Q: How can a nanobody grip a surface where charged side chains sit beside hydrophobic patches and exposed backbone? The target is a VOC domain-containing protein.

Target sequence: MNLNQITLPVSDLKKAIRFYQQLGFILIVDSPHYARFECPDGQATFSLSYETAAYNNGAVIYFEHEKLDEWVAVLKEKGVVFDQDPTDQTYLWREAILHDPSGNKIKLYWAGDNRRFPPWRVNKANP

Starting nanobody: QVQLVESGGGSVQAGGSLRLSCAASGQISDNFLMGWFRQAPGKEREGVAALRFIGGSTYYADSVKGRFTVSLDNAKNTVYLQMNSLKPEDTALYYCAASENSYGLWNSEDWYDYWGQGTQVTVSA

Predicted starting complex, target first:
Amino acid sequence: MNLNQITLPVSDLKKAIRFYQQLGFILIVDSPHYARFECPDGQATFSLSYETAAYNNGAVIYFEHEKLDEWVAVLKEKGVVFDQDPTDQTYLWREAILHDPSGNKIKLYWAGDNRRFPPWRVNKANP
Amino acid sequence: QVQLVESGGGSVQAGGSLRLSCAASGQISDNFLMGWFRQAPGKEREGVAALRFIGGSTYYADSVKGRFTVSLDNAKNTVYLQMNSLKPEDTALYYCAASENSYGLWNSEDWYDYWGQGTQVTVSA
């Protein structure tokens, strides 16, 4: 099994589309209440679904980039607002934090081998 | 619900400095994003700089990086734009703008809910 698609609720689809295009994602489906994006790297996709009611999304979406600091600097120049600049975490990830226009929390990060094989990995089970 | 009043514009020779002020009054919250925009004659209005109230993060257009500095006086709800090493191409009507939601794009007019009336900056050669 593989996790390769998520849907984010948005309150203003047009603004959300502009925002994710500024992050560098590629719009591949555009409908009145739904959009789908592909990432420039890899095969994962994500979607935006229009919601009319107030919606509190507790999930955090992560996007990886090996050159995190350079990527964040470019995005700031393009106009993207950040809550936290790239910062090293005690769990050996480097992360920046932002929110999309609908309040969905996003982390831009790099973890390298520590994503799957941190020093405290509890199991090496292989499918 | 929010009023913005700009001040500090004027005329200066190239290489000079000016400091713009934007005083915010009304229902101000910690989530404000305040920005400076400018419009030169015959051109579209463009984002110059912005500041988030929470955390004090600042943003600058490439054309002004290293020359302009945005800052906040929390006690007065006033944002300043310090403009150094001014060039004739900085001549424009400068607007203060504010957004109740600091998420998104700091340099897009659509993200800002409140606007000042503008203050003129003229830089002579």

A: It must offset the cost of stripping water from polar groups while covering the nonpolar ones. All structures and binding outcomes here are computed, not measured. Numbering is sequential along each chain, with no antibody scheme. Mutations are always in the binder, and the parent is the best design so far.

Q: In CDR3, Asp110 forms a salt bridge with target Arg18 and a backbone hydrogen bond to Lys15, while Trp111 lies against both and Pro101. What does p.Asp110Trp + p.Trp111Ala do?

A: Predicted binding is stronger, and this mutant becomes the parent. Trp110 covers target Lys15, Arg18 and Phe19, while Ala111 only grazes Lys15. Binder Asp113 gains a salt bridge to Lys15, though hydrogen bonds to the target's Phe82 backbone disappear. The relocated ring may suit the long hydrocarbon stems of lysine and arginine.

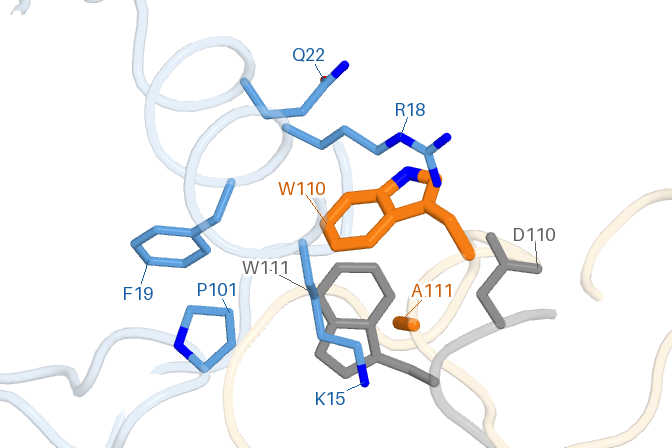
Mutations p.Asp110Trp + p.Trp111Ala near target Lys15, Arg18 and Phe19, with old side chains gray, new ones orange and target residues blue. In every panel, a dashed line is a polar contact in that particular model; the text counts only contacts that most of the models share.

Q: Binder Tyr103, in CDR3, rests on target His99 and Gly103. What about p.Tyr103Ala?

A: Predicted binding is about the same, so the parent stays. Alanine just brushes target Pro101, and binder Arg52 regains its hydrogen bond to the Phe82 backbone, perhaps offsetting the lost ring.

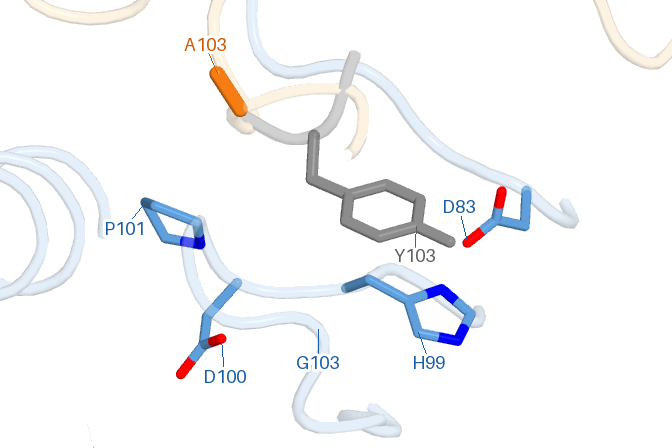
Mutation p.Tyr103Ala near target His99, Pro101 and Gly103.

Q: Arg52, in CDR2, lies on target Val81 and pairs with Asp83. Binder Asn107 hydrogen-bonds to the target's Lys78 backbone, and Ala111 grazes Lys15. And p.Arg52Leu + p.Asn107Tyr + p.Ala111Trp?

A: Predicted binding is much weaker, with no reliable pose. Lost polar partners or crowding between adjacent tryptophans could be responsible.

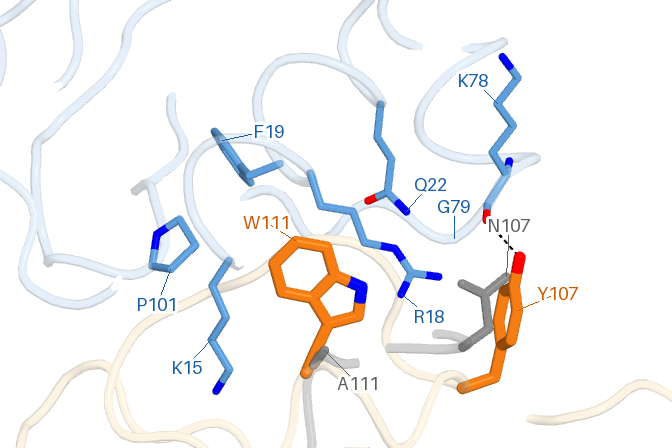
Mutations p.Ala111Trp and p.Asn107Tyr near target Lys15, Arg18 and Lys78.

Q: Binder Asn101, in CDR3, hydrogen-bonds to the backbone of target Pro101. How does p.Asn101Ser fare?

A: There is little change in predicted binding, and the parent stands. Serine makes the same bond, so a small polar group seems sufficient.

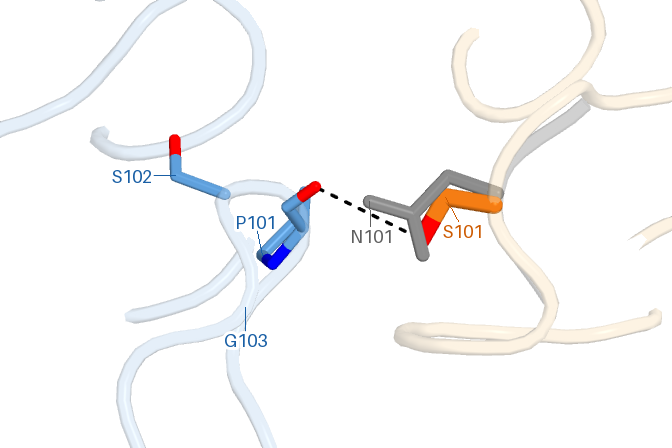
Mutation p.Asn101Ser beside target Pro101, Ser102 and Gly103.

Q: Take p.Arg52Asn + p.Asn101Lys, replacing the binder's partners for target Val81, Asp83 and Pro101.

A: This gives much weaker predicted binding and an uncertain placement. Asparagine cannot form the Asp83 salt bridge, and lysine may be too long for its spot, but their effects cannot be separated.

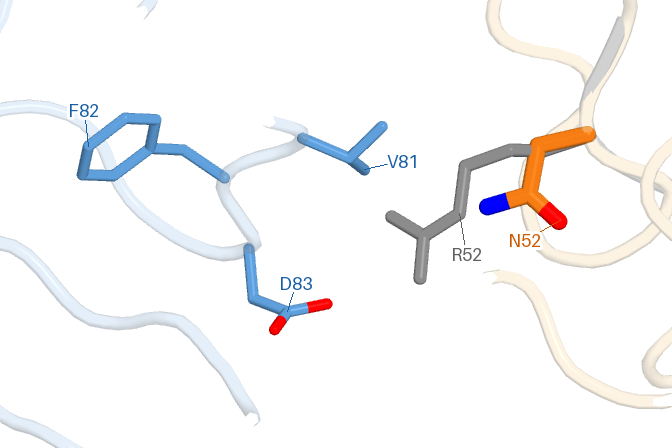
Mutation p.Arg52Asn, laid onto the parent's pose, near target Val81, Phe82 and Asp83.

Q: Arg52 meets target Val81 and Asp83, Trp110 covers Lys15, Arg18 and Phe19, and Ala111 touches little. What follows from p.Arg52Lys + p.Trp110Asp + p.Ala111Phe?

A: Predicted binding holds roughly level, leaving the parent in place. Lys52 keeps arginine's contacts and bonds to the target's Phe82 backbone. Asp110 pairs with Arg18, and Phe111 lies on Lys15 and Pro101, while binder Asn101 and Asp113 lose their polar links. An acid plus a ring appears to be another way to cover this helix.

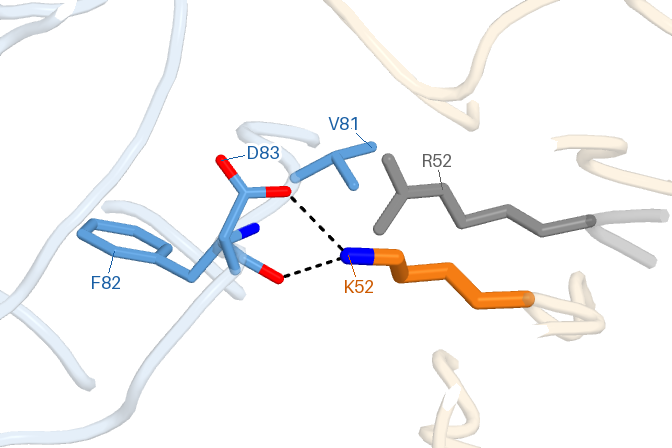
Mutation p.Arg52Lys beside target Val81, Phe82 and Asp83.

Q: Like Arg52, CDR2's Tyr59 leans on target Val81. Leu105, in CDR3, nestles among target Phe19, Gln22, Gly79 and Val80. What of p.Arg52Lys + p.Tyr59Asn + p.Leu105Ala?

A: Predicted binding becomes far weaker, and no pose is dependable. Lysine was tolerated in the previous combination, so suspicion falls on the lost hydrophobic bulk at 59 and 105.

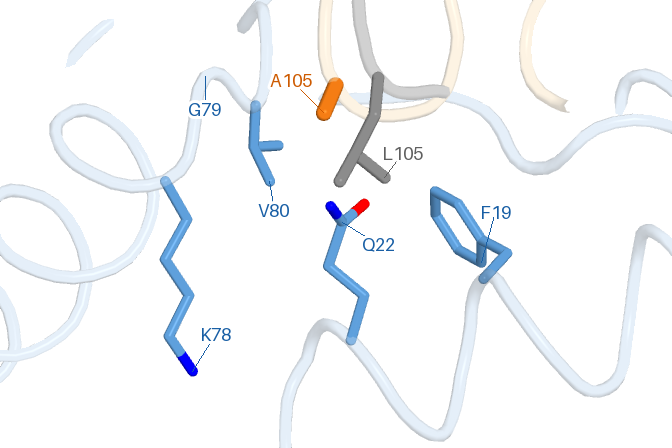
Mutation p.Leu105Ala near target Phe19, Gln22 and Val80.

Q: Binder Ser102 skims target Val81, and Tyr103 rests on target His99 and Gly103. And p.Ser102Phe + p.Tyr103Gln?

A: The model predicts much weaker binding and cannot place the nanobody confidently. Since the tyrosine ring was dispensable, crowding by Phe102 is plausible, though glutamine may also fit poorly.

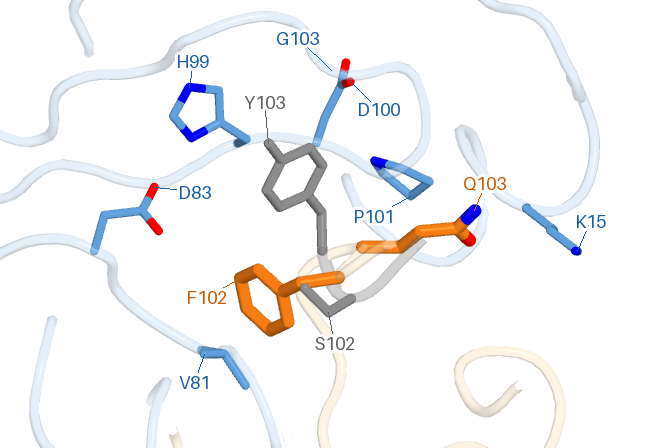
Mutations p.Ser102Phe + p.Tyr103Gln near target Val81, His99 and Gly103.

Q: Ser108, in CDR3, initially hydrogen-bonded to target Arg18 but has no steady contact in this parent. What does p.Ser108Ala do?

A: It makes predicted binding stronger and is carried forward. Alanine has no steady contact either, so the contacts do not explain the gain. It might favor the loop's bound shape.

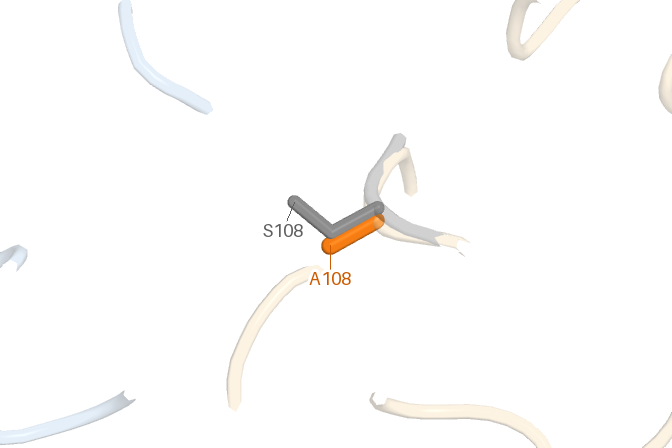
Mutation p.Ser108Ala, with no target residue close enough to draw.

Q: Tyr59 leans on target Val81, Trp110 covers Lys15, Arg18 and Phe19, and Ala111 grazes Lys15. How about p.Tyr59Phe + p.Trp110Glu + p.Ala111Phe?

A: Stronger predicted binding makes this the new parent. Phe59 keeps the Val81 contact, Glu110 forms a salt bridge with Arg18, and Phe111 spans target Lys15, Arg18 and Pro101. Binder Arg52 recovers its bond to the Phe82 backbone, while Asp113 loses its salt bridge. Pairing Arg18's charge while covering its stem may help, but no mutation can take sole credit.

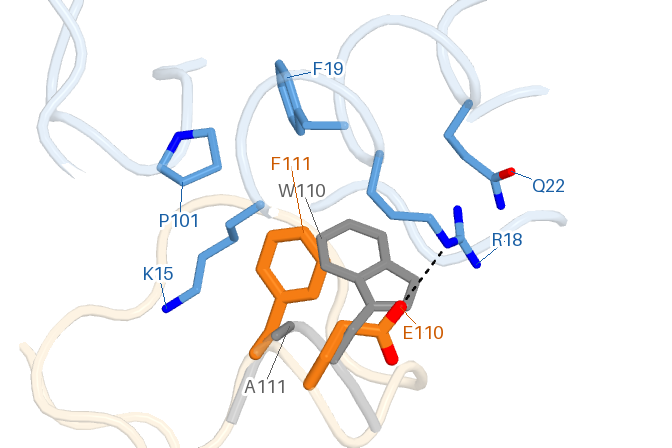
Mutations p.Trp110Glu and p.Ala111Phe near target Lys15, Arg18, Phe19 and Pro101.

Q: Binder Asn101 now only brushes target Pro101, and Tyr103 still rests on target His99 and Gly103. What happens with p.Asn101Gln + p.Tyr103Ile?

A: Predicted binding is much weaker. Gln101 remains peripheral, and Ile103 contacts target His99, Asp100 and Pro101. Contacts alone do not explain the loss, though a branched side chain might strain the loop or shield Asp100 from water.

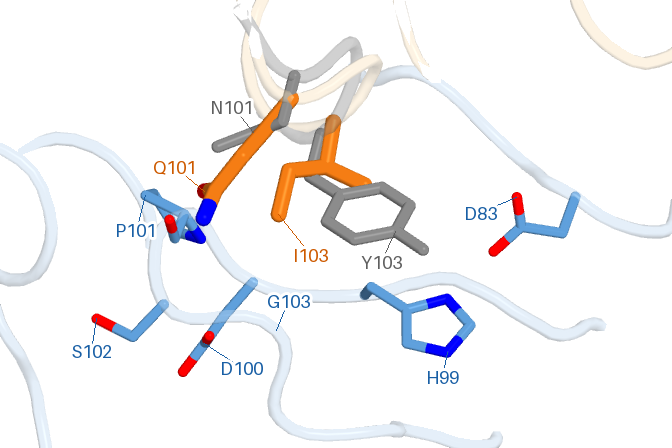
Mutations p.Asn101Gln + p.Tyr103Ile near target His99, Asp100 and Pro101.

Q: With Phe59 on target Val81 and Asn101 at the edge of target Pro101, what about p.Phe59Asn + p.Asn101His?

A: Again, predicted binding is far weaker. Asn59 leaves Val81 and scarcely reaches Val80, His101 finds no steady partner, and binder Phe111 slips off Arg18. Uncovering the valine is a likely cost, consistent with the earlier mutant carrying Asn59.

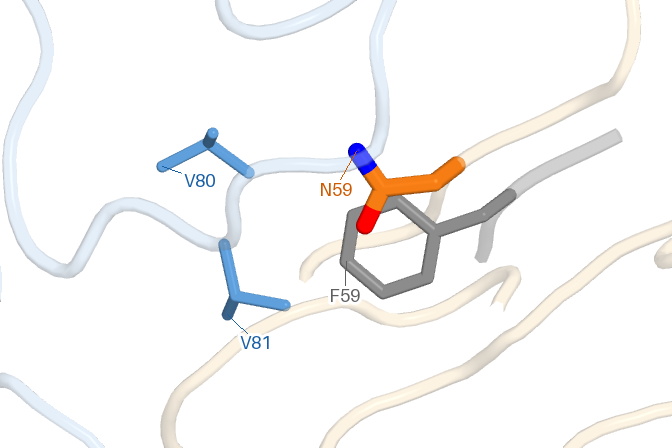
Mutation p.Phe59Asn beside target Val80 and Val81.

Q: Binder Asn101 and Ser102 lightly touch target Pro101 and Val81, while Leu105 now sits against Arg18, Gln22 and Val80. And p.Asn101Arg + p.Ser102Thr + p.Leu105Val?

A: Predicted binding turns much weaker, without a trustworthy pose. Valine may fall short of leucine's reach, or the larger residues at 101 and 102 may distort CDR3.

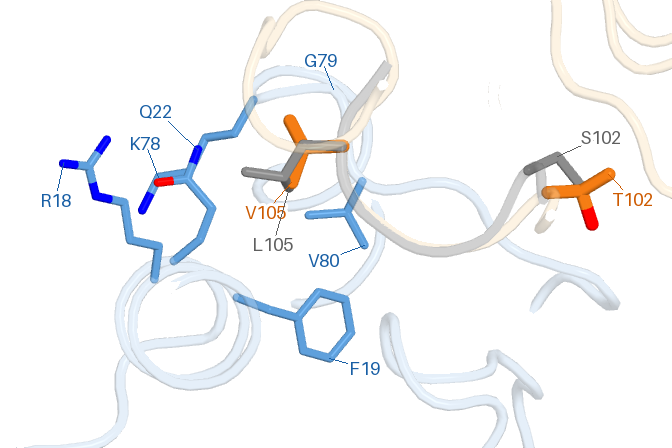
Mutations p.Leu105Val and p.Ser102Thr, with target Arg18, Gln22 and Val80.

Q: Binder Gly104 bonds backbone to backbone with target Val81, Glu110 pairs with Arg18, and Phe111 covers Lys15, Arg18 and Pro101. What does p.Gly104Leu + p.Glu110Tyr + p.Phe111Lys give?

A: It gives far weaker predicted binding, and the pose is unresolved. Leucine may obstruct the close backbone approach, while removing an acid and adding lysine probably suits this positive patch poorly.

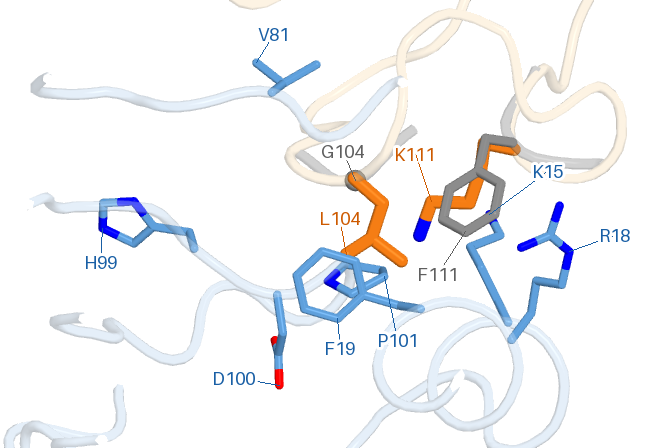
Mutations p.Phe111Lys and p.Gly104Leu, laid onto the parent's pose, near target Lys15, Arg18 and Val81.

Q: Leu105 sits against target Arg18, Gln22 and Val80, and Asp113 just reaches Lys15. What about p.Leu105Pro + p.Asp113Ser?

A: Binding is predicted to be much weaker, with no convincing placement. Proline could bend the stretch where binder Gly104 and Trp106 bond to the target backbone, though the lost charge may also matter.

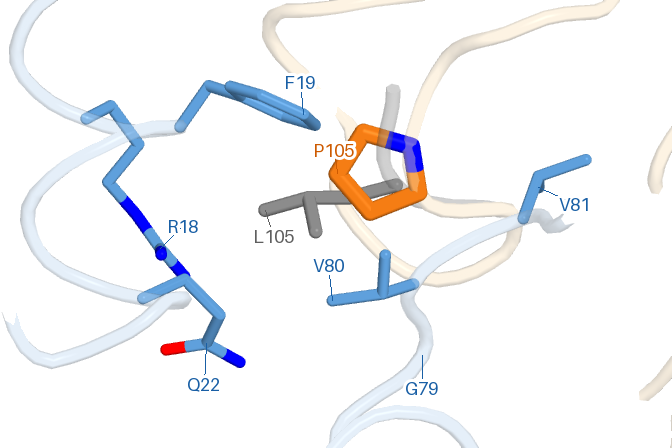
Mutation p.Leu105Pro, laid onto the parent's pose, near target Gln22, Gly79 and Val80.

Q: Phe111 covers target Lys15, Arg18 and Pro101. How does p.Phe111Asp fare alone?

A: Predicted binding is much weaker. Asp111 touches Lys15 and pairs with Arg18, but binder Glu110 loses its own salt bridge, and the Pro101 contact goes. The acids seem to compete for one partner while giving up the ring's nonpolar cover.

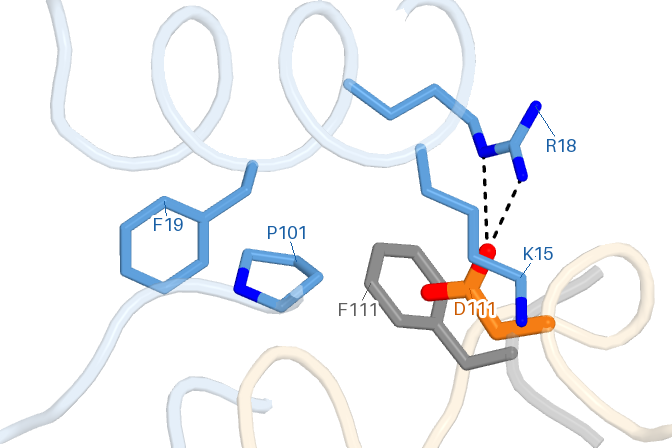
Mutation p.Phe111Asp near target Lys15, Arg18 and Pro101.

Q: Arg52 engages target Val81, the Phe82 backbone and Asp83. Binder Ser102 and Asp113 skim Val81 and Lys15. And p.Arg52Lys + p.Ser102Thr + p.Asp113Gln?

A: Weaker predicted binding results. Lys52 keeps only the Phe82 bond, Thr102 brushes Val81 and Asp83, and Gln113 has no steady contact. The missing salt bridge may contribute. Lysine made it in an earlier mutant, so its surroundings probably matter.

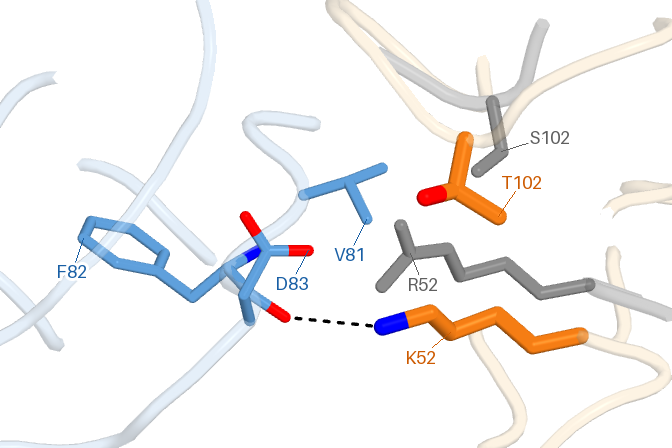
Mutations p.Arg52Lys and p.Ser102Thr near target Val81, Phe82 and Asp83.

Q: Binder Ser102 skims target Val81, and Leu105 meets Arg18, Gln22 and Val80. What comes of p.Ser102Leu + p.Leu105Phe?

A: Predicted binding is far weaker. Phe105 spreads over target Phe19, Gln22, Lys78, Gly79 and Val80, but Leu102 has no steady contact and binder Phe111 leaves Arg18. The added bulk may displace the loop despite the ring's broad reach.

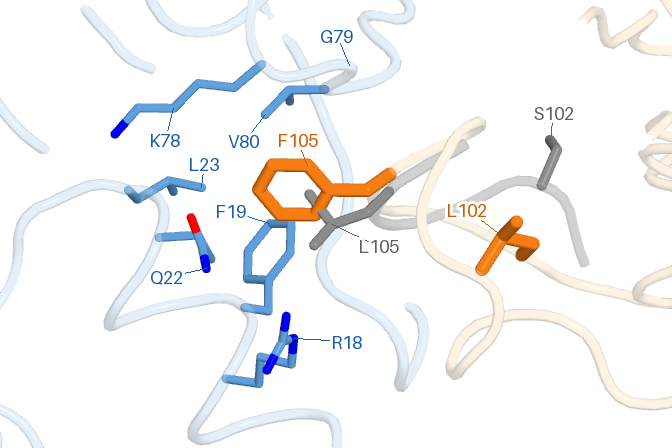
Mutations p.Ser102Leu + p.Leu105Phe, with target Phe19, Gln22, Gly79 and Val80.

Q: Which design is best overall?

A: The standing parent, which differs from the start by p.Tyr59Phe + p.Ser108Ala + p.Asp110Glu + p.Trp111Phe. Its predicted binding is much stronger than the starting nanobody's, and its interface is modelled with confidence.

Final nanobody: QVQLVESGGGSVQAGGSLRLSCAASGQISDNFLMGWFRQAPGKEREGVAALRFIGGSTFYADSVKGRFTVSLDNAKNTVYLQMNSLKPEDTALYYCAASENSYGLWNAEEFYDYWGQGTQVTVSA

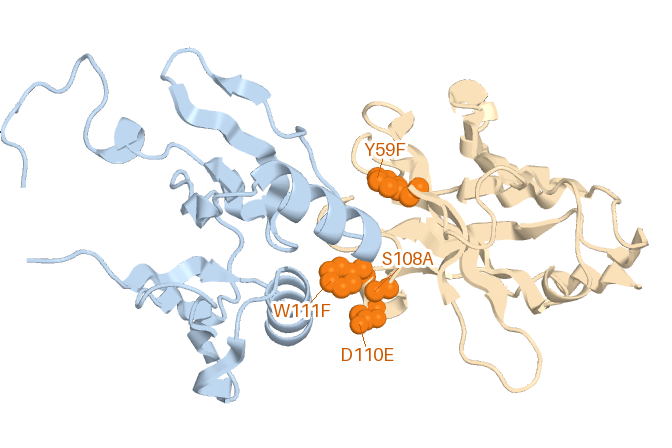
The whole final complex, with the target pale blue, the binder pale orange and side chains that differ from the start as orange spheres.

Q: What does this target want from a binder?

A: Along the target loop from Lys78 to Asp83, the predictions favor backbone hydrogen bonds from binder Gly104, Trp106 and Asn107, with leucine at 105 reaching Val80 and Gln22. They favor an aromatic ring at binder 59 over Val81 and a long positive side chain at 52 facing Asp83.

At the target's Lys15 and Arg18, they favor a ring at binder 110 or 111, with Glu110 beside Phe111 in the best design. Alanine is preferred to serine at 108, and 103 tolerates tyrosine or alanine.

They disfavor swapping the ring at 111 for a second acid. Enlarging binder 101, 102 or 104, replacing Leu105, or removing the charge at 52 or the ring at 59 also accompanies weaker predicted binding, though those warnings all come from combined mutations.